# Nanobody variants against a putative phosphohistidine phosphatase

The target is a bacterial putative phosphohistidine phosphatase.

Target sequence: MPASDSVDLFLFRHGIAAERDHGQDHPDRPLTLRGVQRTLAVANRLRALGYRADQILCSPYRRAAETADLAVQAGLASQARIESTLAPGRDPRPLLRSLHGRCLLVGHEPDLSALAAALIGAAPGSLRLRKAGFCHLRWDALLDDPFGHAELQALLKPRLLIPCSD

Starting nanobody (VHH), numbered sequentially along the chain: EVQLVESGGGVVQPGGSLRLSCAASGFTLSDYNMYWYRQAAGIERELIASIFWTGETLYADSVKGRFTISRDNSENTMYLQMNSLRAEDTGLYYCVKGVYDPVDGTFGAPVWGQGTLVTVSS

Here is the predicted structure of the unmutated complex.
């Protein structure tokens, strides 16, 4: 299949998850029912706007994997897999240097917004993703290093995507 | 081998009811999020109902209040009760296993049934 002229990176923050138990960030915290409902609604809206990815890579944390499953069911991509560098506090930069085509990453704040800021050459803290929030970045596929060279295409909060805000 | 087999489709008058079944084999149905899709001719598949491993359910607005998804874990079978059927409900109905396996913490390939045809004749 012909190679794309650009890399399109989509960042998708996991949906609303069960509360932390005594401040502990357990990897097994699932999405809440409200989190499932809102995440699926957002994913369906993104699909309707024409967003498509060739694959989904997600954090091994349950809430991210459940979000990735909903994104597959909404038709944003036909497949997903675990990517350990998307876990909180891990470093996905080497992954991004090897991406091609259209890729959706499901992960966590502040890691996703920090990644987006670094890609576009913005100061840390310039961007923020809400739960089930979405960001679209693009860079030239021929670049050896996309950091500082990506273009921000969209940064979307759920309330901008789905009607009847909750 | 993981398989899903739908049944219960048929021809029904507007306002009628049908109950669709999705028999699962090769996995424990209640461990996964499970989905019903439908597809009318010339239209993309539409997700219409979901039942999550927690037992919680979600519905598309187009079917809410008319359709009920359920499961019987002892029979490893999911159901879709369709009431107050309309002409626009005509289509091929699929059950689908979710791709995330929360037991193993992995993703598998999507598994679709063959589909069962529902025709609502005016």
């Amino acid at each position: 299949m012909p190679a794309s002229d650009s890399v399109d990176l989509f960042l998708f923050r996991h949906g609303i998850a069960a509360e932390r138990d005594h401040g502990q960030d357990h990897p097994d915290r699932p999405l809440t029912l409200r989190g499932v409902q809102r995440t699926l609604a957002v994913a369906n809206r993104l699909r309707a706007l024409g967003y498509r990815a060739d694959q989904i890579l997600c954090s091994p944390y349950r809430r991210a994997a459940e979000t990735a499953d909903l994104a597959v069911q909404a038709g944003l991509a036909s497949q997903a897999r675990i990517e350990s560098t998307l876990a909180p506090g891990r470093d996905p930069r080497p992954l991004l240097r090897s991406l091609h085509g259209r890729c959706l990453l499901v992960g966590h704040e502040p890691d996703l917004s920090a990644l987006a800021a670094a890609l576009i050459g913005a100061a840390p803290g310039s961007l923020r993703l809400r739960k089930a929030g979405f960001c679209h970045l693009r860079w030239d596929a021929l670049l050896d290093d996309p950091f500082g060279h990506a273009e921000l295409q969209a940064l979307l909060k759920p309330r901008l995507l789905i009607p009847c805000s909750d | 081998e993981v398989q899903l087999v739908e049944s219960g489709g048929g021809v029904v008058q507007p306002g009628g009811s049908l109950r669709l079944s999705c028999a699962a084999s090769g996995f424990t149905l209640s461990d996964y999020n499970m989905y019903w899709y439908r597809q009318a001719a010339g239209i993309e598949r539409e997700l219409i109902a979901s039942i999550f491993w927690t037992g919680e359910t979600l519905y598309a607005d187009s079917v809410k209040g008319r359709f009920t998804i359920s499961r019987d874990n002892s029979e490893n079978t999911m159901y879709l009760q369709m009431n107050s059927l309309r002409a626009e409900d005509t289509g091929l109905y699929y059950c689908v296993k979710g791709v995330y396996d929360p037991v193993d913490g992995t993703f598998g390939a999507p598994v679709w049934g063959q589909g069962t045809l529902v025709t609502v004749s005016s």

All structures and binding effects here are computed by a model, not measured.

## Design 1: F52S

Phe52, in the binder's CDR2, rests against Val36 on a target helix. With serine in its place, the design ranks far better than the start and becomes the incumbent.

Ser52 only grazes target Arg62, but its neighbours now engage that arginine: binder Thr54 by a hydrogen bond and binder Glu56 by a salt bridge. Binder Tyr35 also gains target Leu70, while binder Leu58 loses target Gln37. The bulky ring probably keeps CDR2 from settling where its polar groups can reach the arginine.

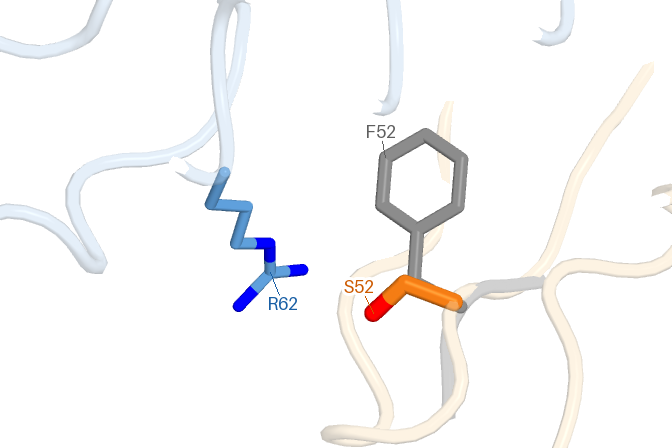
F52S near target Arg62, with the old binder laid onto the new pose, the old side chain gray, the new one orange and the target blue. Here and below, any dashes link polar atoms that lie close in one sampled model; the text goes by what most predictions agree on, which may be fewer bonds.

## Design 2: T54E

Binder Thr54, the CDR2 residue now hydrogen-bonded to target Arg62, becomes glutamate. Predicted affinity is lower than the incumbent's, so threonine stays.

Glu54 forms a salt bridge with Arg62, but binder Glu56 loses its own. The two carboxylates seem to compete for one positive charge, so the swap may merely move the bridge while crowding like charges together.

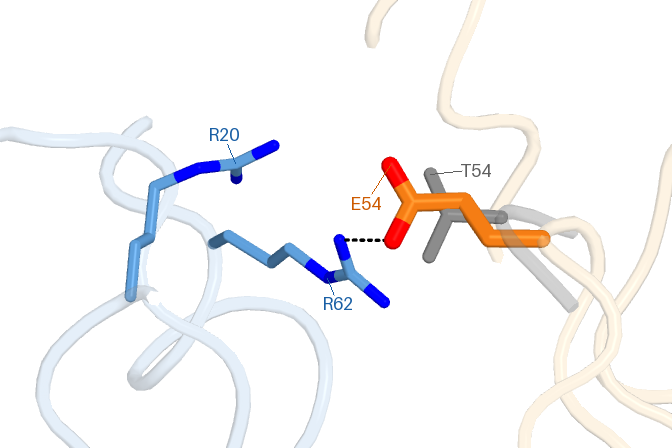
T54E with target Arg20 and Arg62.

## Design 3: V99A

In the binder's CDR3, Val99 lies against target Asp69 and Val72 and hydrogen-bonds to Asp69 through its backbone. Alanine here outperforms the incumbent in silico and is carried forward with F52S.

Ala99 keeps the backbone bond but gives up the packing. Binder Phe107 gains contact with Asp69, and binder Tyr35 leaves target Leu70. A smaller, unbranched side chain may let the loop sit more comfortably against this helix.

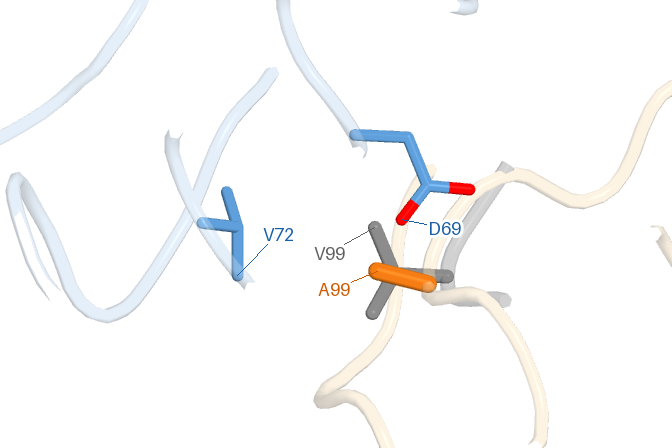
V99A with target Asp69 and Val72.

## Design 4: T54Q

Glutamine replaces binder Thr54, a hydrogen-bond partner of target Arg62. The design scores about level with the incumbent and is not kept.

Gln54 also bonds to Arg62, and the salt bridge from binder Glu56 survives. Since glutamine is close to glutamate in size, the trouble with T54E is probably charge rather than length.

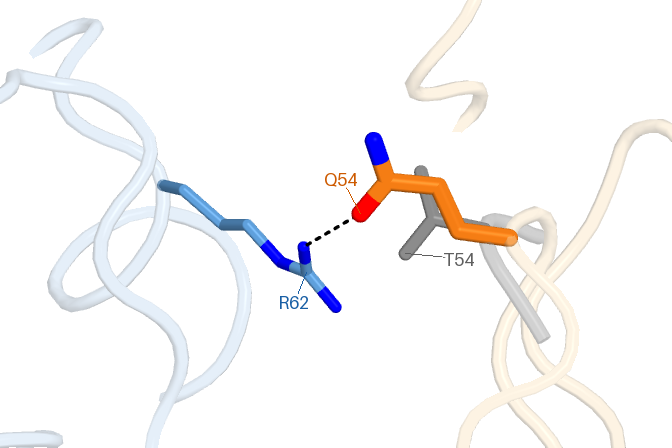
T54Q beside target Arg62.

## Design 5: Y35S and Y59V

Two binder tyrosines change together. Tyr35 in CDR1, which leans on target Gln73, becomes serine, and Tyr59 in CDR2, which brushes target Leu33 and Gln37, becomes valine. The pair ranks far worse than the incumbent, and both swaps are dropped.

Ser35 has no lasting contact with the target, and Val59 only skims Leu33. Serine looks too short to replace the ring against Gln73. That makes Y35S the likelier cause, though this design does not separate the two.

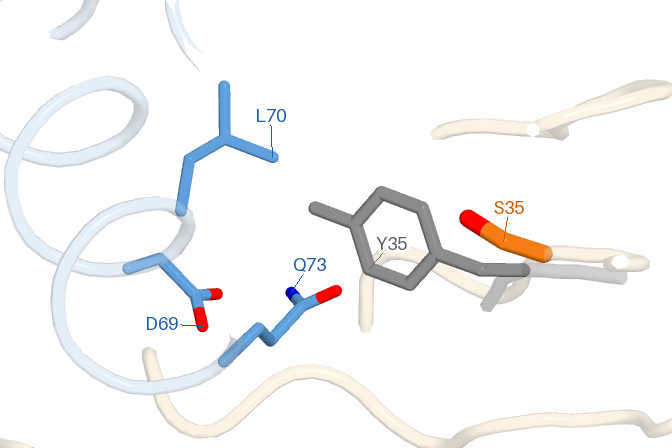
Y35S with target Asp69, Leu70 and Gln73.

## Design 6: P102G

Binder Pro102 sits in CDR3 without any persistent target contact. Swapping it for glycine is expected to help, and the design becomes the incumbent.

Gly102 does not engage the target either, although binder Tyr35 regains target Leu70. The contacts do little to explain the gain. One possibility is that removing proline's backbone constraint lets the flanking parts of CDR3 fit with less strain.

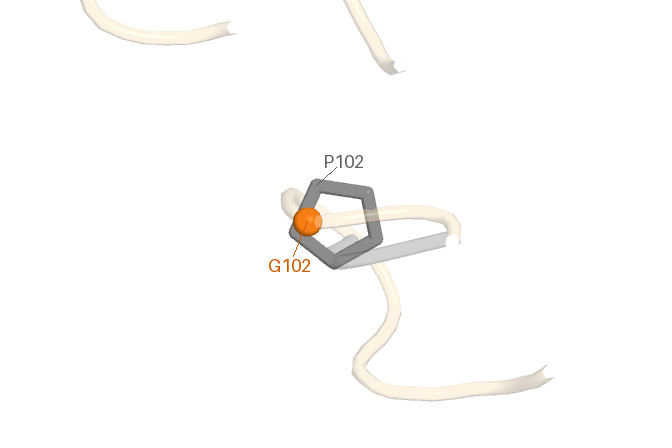
P102G, with no target residue close enough to draw.

## Design 7: Y100S and P110A

Binder Tyr100 lies against target Ala65 and Asp69 and bonds to Asp69 through its backbone, while binder Pro110 touches target Val72. These CDR3 residues become serine and alanine, respectively. The design scores far below the incumbent and is set aside.

Ser100 retains the backbone bond but loses the ring's packing, and Ala110 makes only glancing contact with target Val72 and Gln73. Binder Val96 gains Gln73, but binder Tyr35 and Trp53 come away from target Leu70 and Arg62, respectively. Removing a broad aromatic surface from the helix is a plausible cause, although neither swap is isolated.

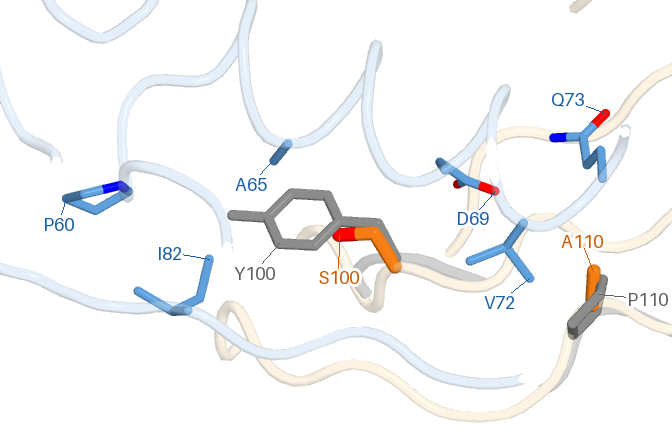
Y100S and P110A with target Pro60, Ala65, Asp69, Val72, Gln73 and Ile82.

## Design 8: L58I and F107R

Binder Leu58 in CDR2, which contacts target Leu33 and Val36, becomes isoleucine, and binder Phe107 in CDR3 becomes arginine. The phenylalanine nestles between a target helix (Ala65, Ala68, Asp69) and strand residues Cys58, Ala80, Arg81 and Ile82. Predicted affinity is far lower, and the incumbent stands.

Ile58 keeps leucine's partners and adds target Gln37, whereas Arg107 has only a faint hold on its site. Binder Thr54 loses its bond to target Arg62, which binder Tyr100 now touches. The pocket around position 107 is largely nonpolar and probably cannot repay the cost of stripping water from a charged group.

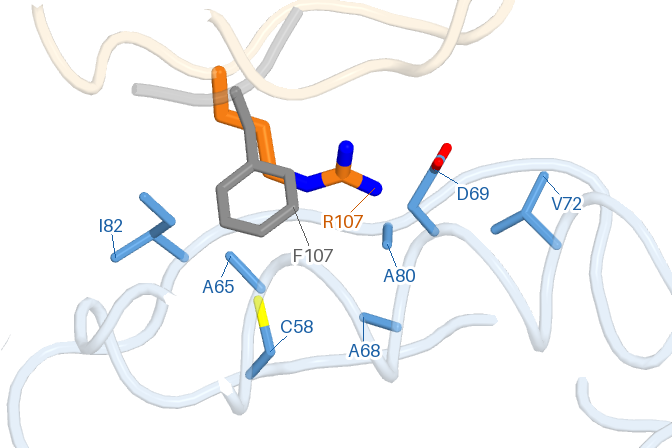
F107R with target Cys58, Ala65, Ala68, Asp69, Val72, Ala80 and Ile82, the old binder laid onto the new pose.

## Design 9: Y100F

This swap removes the hydroxyl from binder Tyr100, whose side chain covers target Ala65 and Asp69. The ranking is essentially unchanged, so tyrosine stays.

Phe100 preserves both contacts and the backbone bond to Asp69, and also reaches target Ile82. The hydroxyl appears dispensable, which fits the idea that design 7 suffers from losing the ring.

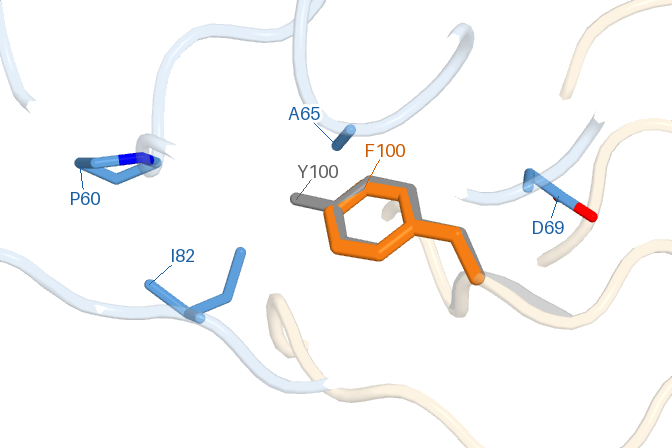
Y100F with target Pro60, Ala65, Asp69 and Ile82.

## Design 10: S52T

In the incumbent, binder Ser52 hydrogen-bonds to target Arg62. Threonine in its place scores about the same and is not adopted.

Thr52 makes the same bond. There seems to be room for an extra methyl group, and either small hydroxyl residue suits this spot better than the original phenylalanine.

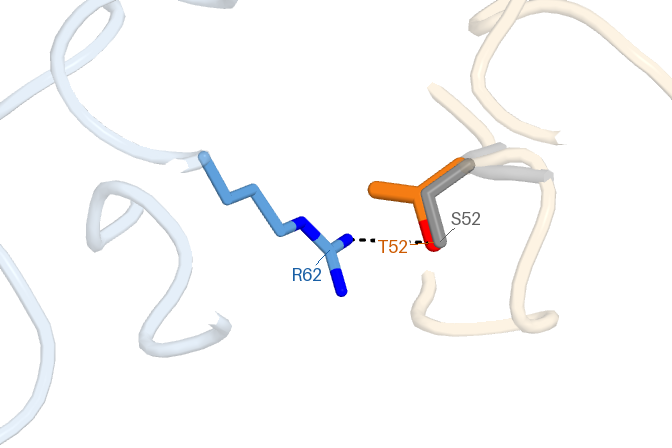
S52T beside target Arg62.

## Design 11: L58I

Binder Leu58, lying against target Leu33 and Val36, now becomes isoleucine on its own. Predicted affinity holds roughly steady, and the incumbent remains.

Ile58 keeps only Leu33, with no evident cost. Because this swap is neutral on the same background used for design 8, the large drop there most likely comes from F107R.

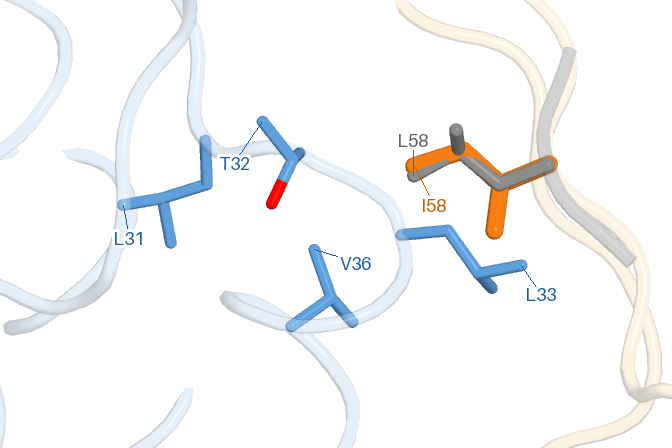
L58I with target Leu31, Thr32, Leu33 and Val36.

## Design 12: F107I and P110A

Binder Phe107, in the pocket between the target's helix and strands, becomes isoleucine. Binder Pro110, against target Val72, becomes alanine. Together they rank better than the incumbent, and both are carried forward.

Ile107 keeps all of phenylalanine's partners, while Ala110 only brushes target Val72 and Gln73. Binder Gly108 gains a backbone-to-backbone hydrogen bond with target strand residue Ala80. Binder Val96 and Ala99 settle against target Gln73 and Asp69, respectively, and binder Tyr35 loses target Leu70.

A more compact hydrophobic side chain, a freer backbone or both may let CDR3 approach the strand, so the credit belongs to the pair. That P110A is tolerated here also points toward Y100S as the problem in design 7.

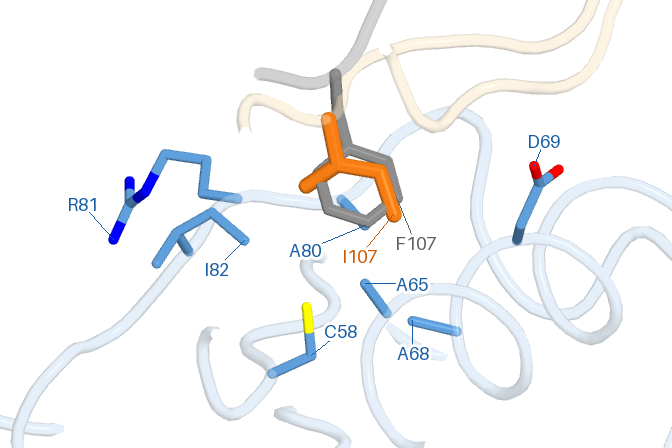
F107I with target Cys58, Ala65, Ala68, Asp69, Ala80, Arg81 and Ile82.

## Design 13: L58M

Methionine replaces binder Leu58, which still touches target Leu33 and Val36. The swap is expected neither to help nor to hurt appreciably, and leucine stays.

Met58 holds both contacts and extends to target Thr32. With leucine, isoleucine and methionine performing alike, this patch appears to accept mid-sized hydrophobic side chains of varied shape.

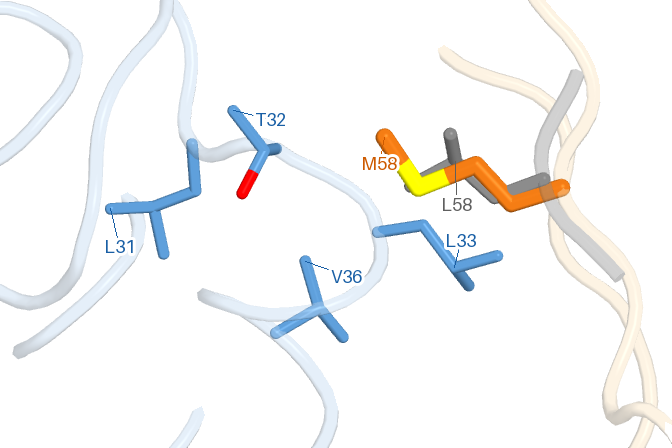
L58M with target Leu31, Thr32, Leu33 and Val36.

## Design 14: Y59D

Binder Tyr59, in light contact with target Leu33 and Gln37, becomes aspartate. The design roughly ties with the incumbent in silico and is not retained.

Asp59 just grazes Leu33. Tolerance of so different a side chain suggests a peripheral position. It also strengthens the case against Y35S in design 5, though Y59V is never tested alone.

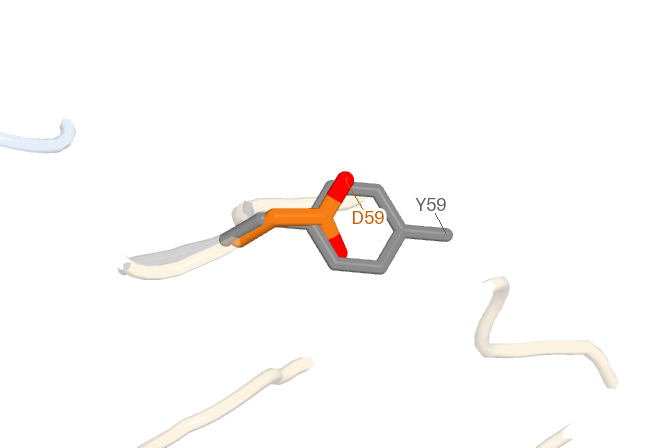
Y59D, with no target residue near enough to draw.

## Design 15: T106H

In the binder's CDR3, Thr106 makes marginal contact with target Ile82. Histidine here ranks about even with the incumbent, so threonine stays.

His106 finds no stable partner on the target. Although it is next to the pocket-filling binder Ile107, this position seems to contribute little.

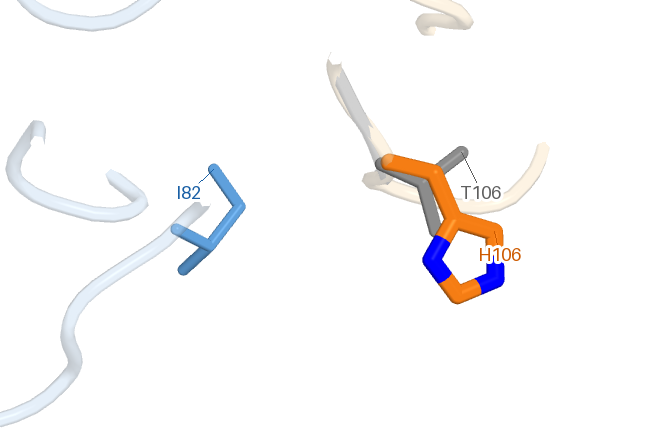
T106H with target Ile82.

## The resulting design

The best overall is design 12, which carries F52S, V99A, P102G, F107I and P110A. It ranks far better than the start, and its interface is predicted with confidence.

Final sequence: EVQLVESGGGVVQPGGSLRLSCAASGFTLSDYNMYWYRQAAGIERELIASISWTGETLYADSVKGRFTISRDNSENTMYLQMNSLRAEDTGLYYCVKGAYDGVDGTIGAAVWGQGTLVTVSS

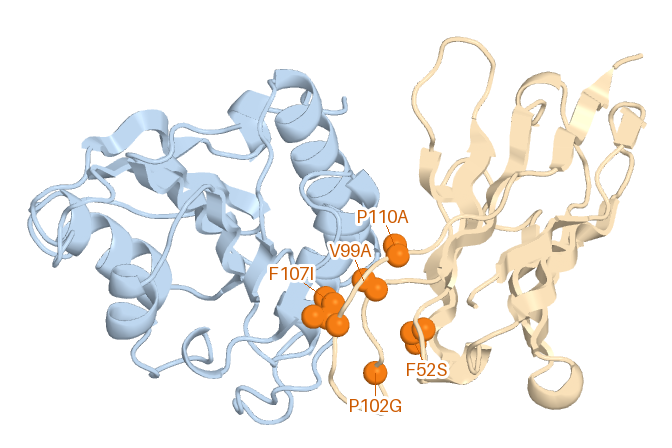
The whole final complex, with the target pale blue, the binder pale orange and the side chains that differ from the start as orange spheres.

## What this target wants from a binder

The predictions favor a CDR3 that fits closely along the target helix around Asp69 and the neighbouring strands. Binder position 107 calls for a hydrophobic side chain, and the best version tried is isoleucine paired with Ala110, where binder Gly108 bonds to the backbone of target Ala80. An aromatic ring is favored at binder position 100, with or without a hydroxyl. Alanine is preferred to valine at 99 and glycine to proline at 102, while the backbones of 99 and 100 hold target Asp69.

Around target Arg62, the predictions favor a small hydroxyl residue at binder position 52, a neutral hydrogen-bonding residue at 54 and a salt bridge from Glu56, with Trp53 alongside. Binder Tyr35 appears worth keeping against target Gln73, and any of the mid-sized hydrophobic residues tried serves at binder position 58. Binder positions 59 and 106 look permissive. Other modelled contacts go untested, including binder Asn33 with target Glu66, binder Tyr37 and Leu47 with target Leu40, and binder Tyr37 and Trp112 with target Gln73.

In the binder, the predictions argue against a bulky ring at 52, a competing negative charge at 54 and arginine at 107. On the less direct evidence of paired swaps, they also disfavor cutting the aromatic residues at 35 and 100 down to serine.